# Designing a minibinder for the rRNA-processing protein FCF1 homolog

Target, the rRNA-processing protein FCF1 homolog: MSLLPVQHTAGSPYHILVDTNFINFSIKAKLDIVQSMMDCLYAKCIPCITDCVMAEIEKLGMKFRVALRIAKDPRFERLPCTHKGTYADDCLVQRVIQHKCYIVATVDRDLKRRIRKIPGVPIMYISNHRYNIERMPDDYGAPRF

Starting binder: QDYKKIFKEKLKEVEALEEKISEEGEEARSDAYILRRFARQNIDIIEEEEEEGEESEELEEFFQEELEVFEDFYKKFQEFFEEYLEEEERRRRQ

Every structure and binding outcome here is computed, and none has been measured.

## Around the target's K63 and R109 loops

Q: Is a binder with E68→W and V69→Q, on helix 3, expected to keep, gain or lose binding?

A: It is predicted to lose binding. V69 nestles against target L60, K63 and F64, whereas glutamine only grazes target G61. W68 gives up a faint contact with target K63. Losing hydrophobic packing plausibly hurts, though neither mutation is tested alone.

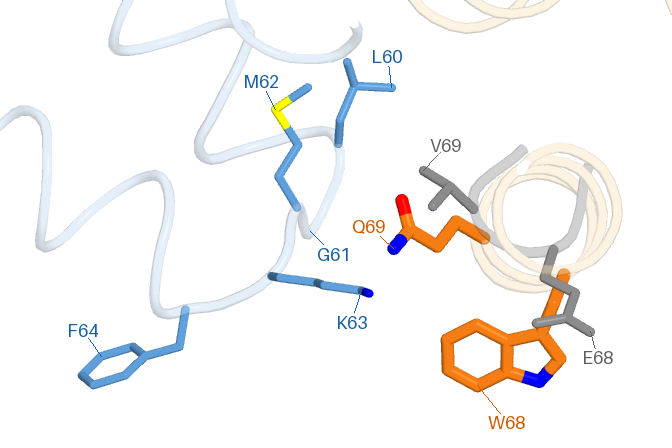
V69→Q and E68→W near target L60, K63 and F64, with old side chains gray, new ones orange and target residues blue. The close-ups each come from a single predicted structure, whose polar contacts are dashed; the discussion ignores those that don't recur across predictions.

Q: Is E48→Q, on helix 2, an upgrade or a downgrade?

A: A predicted upgrade, and this mutant becomes the running best. Glutamate only brushes target R109 and I126, while glutamine hydrogen-bonds to the I126 backbone. An amide can donate a hydrogen bond where a carboxylate cannot, which may explain the gain.

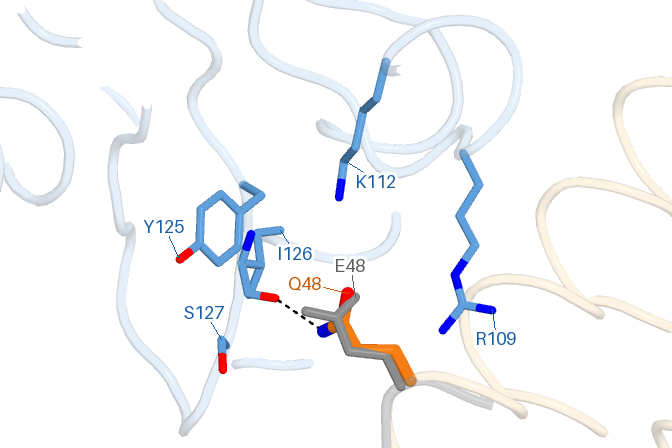
E48→Q near target R109 and I126.

Q: Is D44→N, on helix 2, worth pursuing?

A: No, its modelled binding is worse. Asparagine removes a negative charge beside target D108 and still hydrogen-bonds to target R109, so local contacts offer little explanation. Losses elsewhere, including binder E51's salt bridge to R109, may matter.

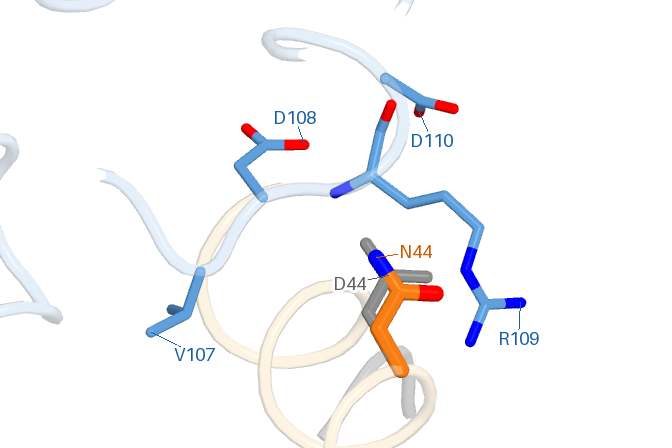
D44→N near target D108 and R109.

Q: Imagine the running best with E19→K on helix 1 and Y74→A on helix 3. How would its affinity compare?

A: Predicted affinity is lower. Neither position holds a lasting target contact before or after, so the interface does not explain this. Removing a large tyrosine might disturb the binder's own fold.

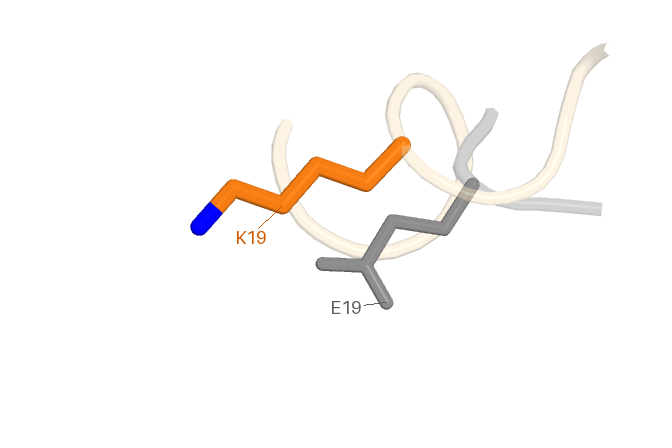
E19→K, with no target residue close enough to draw.

Q: Should we expect E51→P on helix 2, with E61→D on helix 3, to boost binding?

A: No, expect a decline. E51's salt bridge to target R109 disappears, as does neighboring E52's hydrogen bond to target S127. Position 61 makes no steady contact either way. Proline, which disrupts helices, is the likelier culprit.

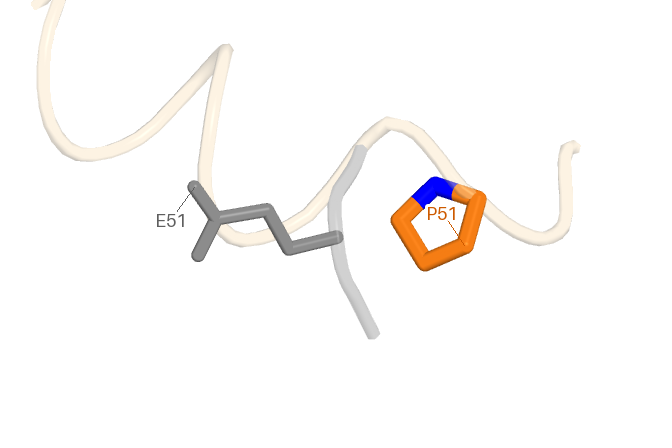
E51→P, with the old binder laid onto the new pose and no target residue close enough to draw.

## Helix 2 and the target's acidic patch

Q: Would R37→G and E49→S, both on helix 2, keep, gain or lose binding?

A: A large loss is predicted. R37 forms salt bridges with target D19, E56, D89 and D108, while E49 merely skims target F25. The mutant cannot be placed reliably on the target, so its contacts are unknown. Glycine probably removes a charged anchor and may also loosen the helix.

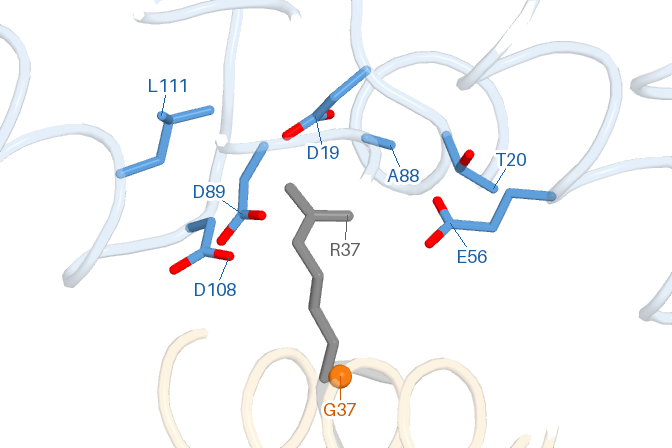
R37→G with target D19, E56, D89 and D108.

Q: Is Q48→D on helix 2, with F73→M on helix 3, an upgrade or a downgrade?

A: A steep computed downgrade. Position 48 trades its hydrogen bond to the target's I126 backbone for a salt bridge with target R109. Position 73 shifts from target K59 to L60. Aspartate's shorter reach or the missing ring could be responsible, and the new salt bridge apparently does not compensate.

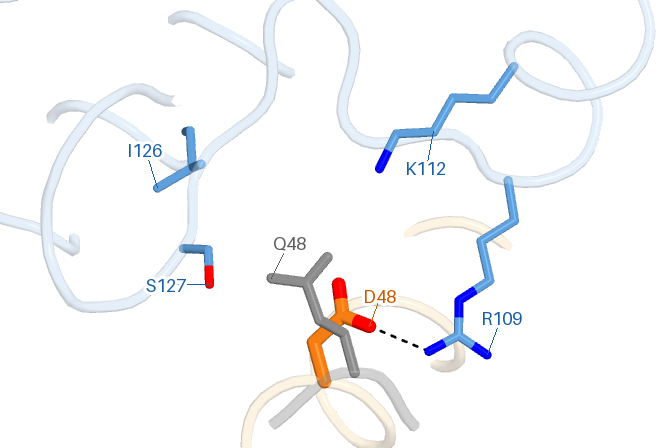
Q48→D near target R109 and I126.

Q: Is Q41→H on helix 2, with F62→E on helix 3, worth pursuing?

A: No, it is predicted to bind far worse. Histidine stays against target N21 and hydrogen-bonds to N24, but loses glutamine's contacts with target D19 and D108. F62 lies across target N24, F25 and K28, whereas glutamate retains only K28. Both changes may contribute, as may binder R37's lost packing against target D89.

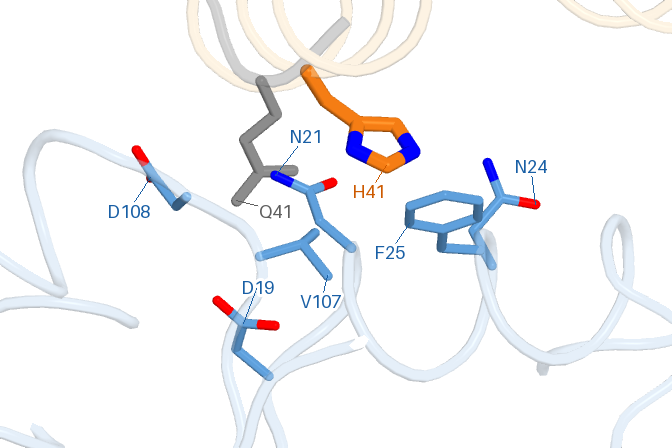
Q41→H near target D19, N21, N24 and D108.

Q: Suppose only R37→H and Q41→A are made, on helix 2. How would affinity compare?

A: Computed affinity is lower. Histidine replaces arginine's salt bridges with a hydrogen bond to target D108, and alanine touches only target N21. Shorter and mostly neutral, histidine seems a poor match for clustered acids, although alanine may share the blame.

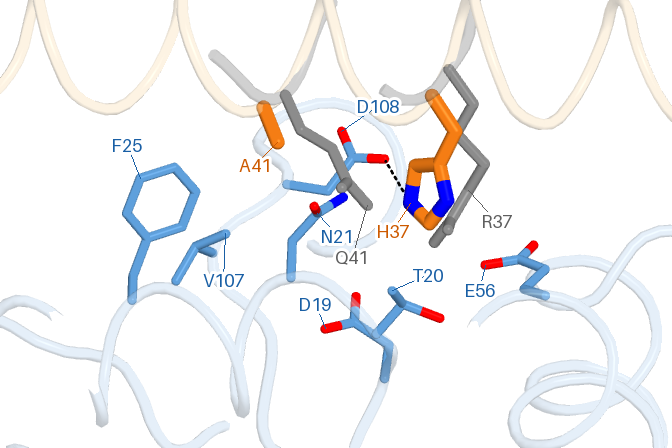
R37→H and Q41→A near target D19, N21, E56 and D108.

## The surface around target F25

Q: Should we expect a boost from F62→Y on helix 3?

A: No, expect little change. Tyrosine rests on target N24, F25 and K28 just as phenylalanine does, and its hydroxyl appears to add little. The running best stands.

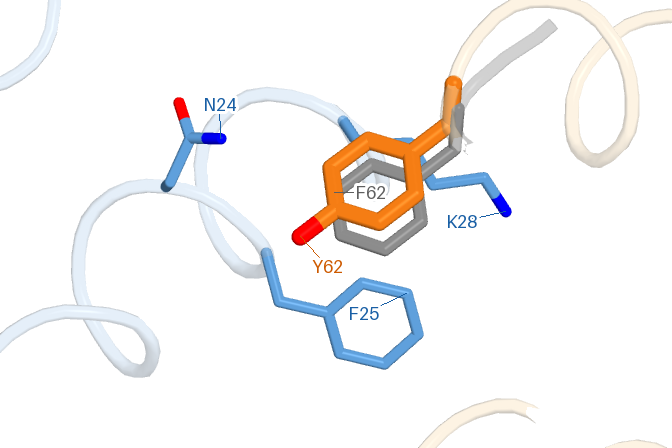
F62→Y near target N24, F25 and K28.

Q: Do E58→Q and F62→N, on helix 3, keep, gain or lose binding?

A: They are predicted to keep it, and are not carried forward. E58's salt bridge to target K30 fades to a light touch, and N62 retains only target K28. Binder E66 gains packing against target F25 and a salt bridge to K28, perhaps compensating. Here the ring at 62 appears dispensable.

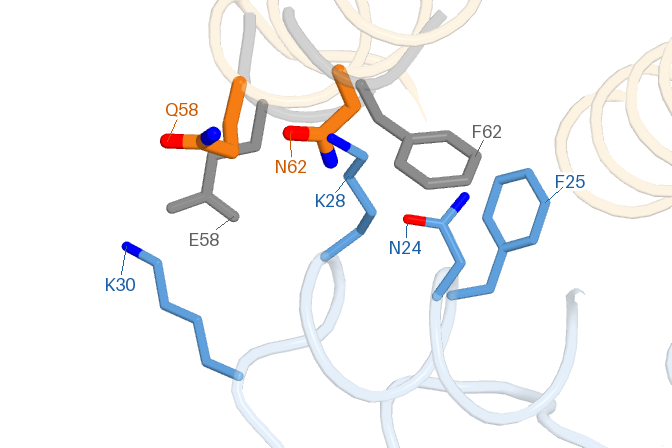
F62→N and E58→Q near target F25, K28 and K30.

Q: Is I45→L with Q48→N, on helix 2, an upgrade or a downgrade?

A: A predicted downgrade. Leucine keeps isoleucine's contact with target F25 but loses V107. Asparagine drops the hydrogen bond to target I126 and scarcely reaches target R109. Branching and length may matter even when the chemistry is conserved.

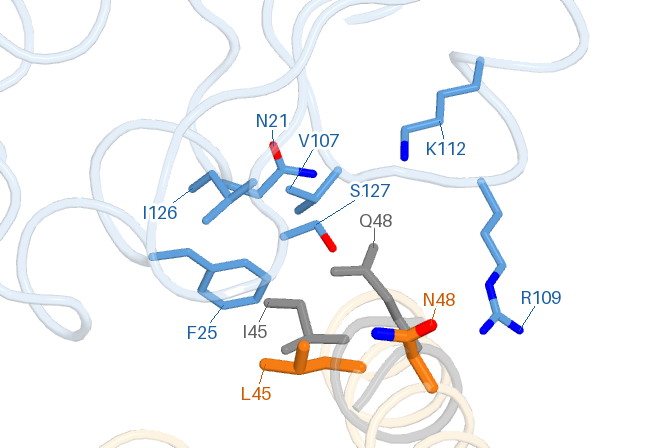
I45→L and Q48→N near target F25, V107, R109 and I126.

## Target N21, K59 and the D108 loop

Q: Is E66→Q with K76→R, on helix 3, worth pursuing?

A: Yes, it is predicted to bind better, and both mutations join the running best. Q66 preserves glutamate's hydrogen bonds to target N21 and N24. K76 has no stable target partner, but arginine hydrogen-bonds to the backbone of target K59 and L60. Its guanidinium group suits backbone carbonyls, suggesting a source for the gain, though Q66 may also contribute.

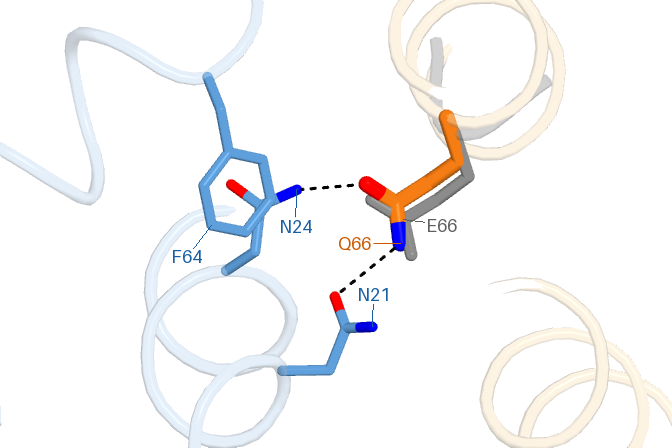
E66→Q near target N21, N24 and F64.

Q: Picture the running best with D44→S and E49→Q on helix 2. How would its affinity compare?

A: Modelled affinity is higher, making this the running best. Serine keeps the hydrogen bond to the target's R109 backbone and settles against target D108 without aspartate's repulsion. Q49 packs against target F25, which glutamate hardly touches. Binder Q48 also switches its hydrogen bond from target I126 to R109. Since D44→N fares worse, neutralizing position 44 seems insufficient; serine's small size, Q49 or both may help.

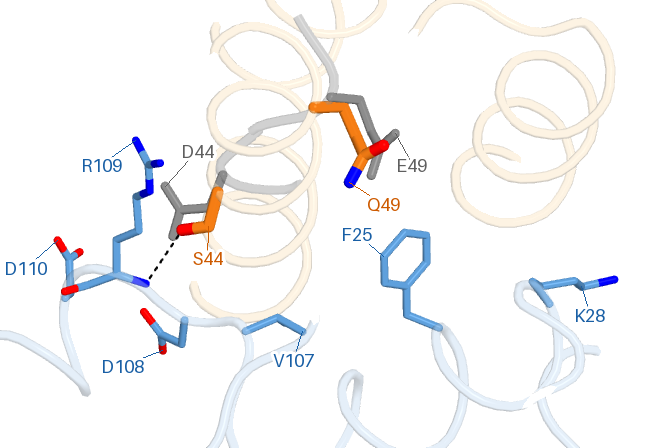
D44→S and E49→Q near target F25, D108 and R109.

Q: Should E47→D on helix 2, with L59→M on helix 3, boost binding?

A: No, expect about the same, so the running best stands. Aspartate loses the salt bridge to target R109, while methionine sits against target F25 as leucine does. That bridge may contribute little.

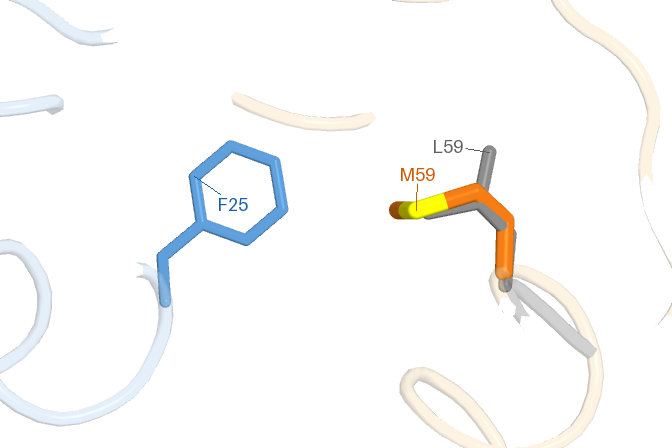
L59→M near target F25.

Q: Is A16→E, on helix 1, expected to keep, gain or lose binding?

A: It is expected to keep it, and is not adopted. Neither residue engages the target steadily, which probably explains the indifference.

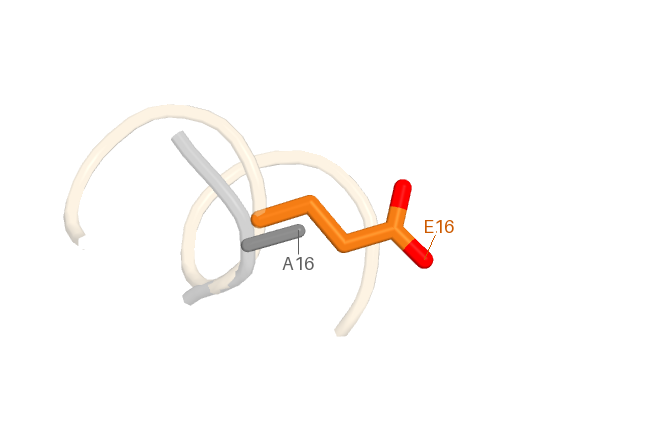
A16→E, with no target residue close enough to draw.

## The whole interface

The overall best design carries D44→S, E48→Q, E49→Q, E66→Q and K76→R. It is predicted to bind far better than the starting binder, with a confidently modelled interface.

Final binder: QDYKKIFKEKLKEVEALEEKISEEGEEARSDAYILRRFARQNISIIEQQEEEGEESEELEEFFQEQLEVFEDFYKRFQEFFEEYLEEEERRRRQ

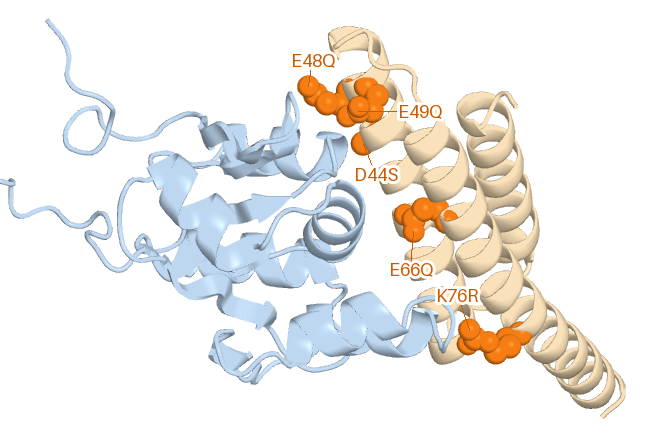
The final complex, with the target pale blue, the binder pale orange and side chains that differ from the start as orange spheres.

On binder helix 2, the predictions favor arginine at 37, facing target D19, E56 and D108, supported by glutamine at 41 and by isoleucine at 45 against target F25 and V107. They favor glutamine at 48, the only gain isolated by a single mutation, and small, neutral serine at 44 together with glutamine at 49.

On helix 3, they favor hydrophobic V69 against target L60 and F64, F73 against target K59, and the hydrogen-bonding pair Q66 and R76. Position 62 accepts phenylalanine or tyrosine, or even asparagine alongside Q58.

The warnings come mostly from paired mutations, so individual blame is uncertain. The predictions disfavor shortening binder residues 37, 41 or 48, asparagine at 44, proline at 51, glutamate at 62 and glutamine at 69. Even positions without target contacts, such as 19 and 74, deserve care.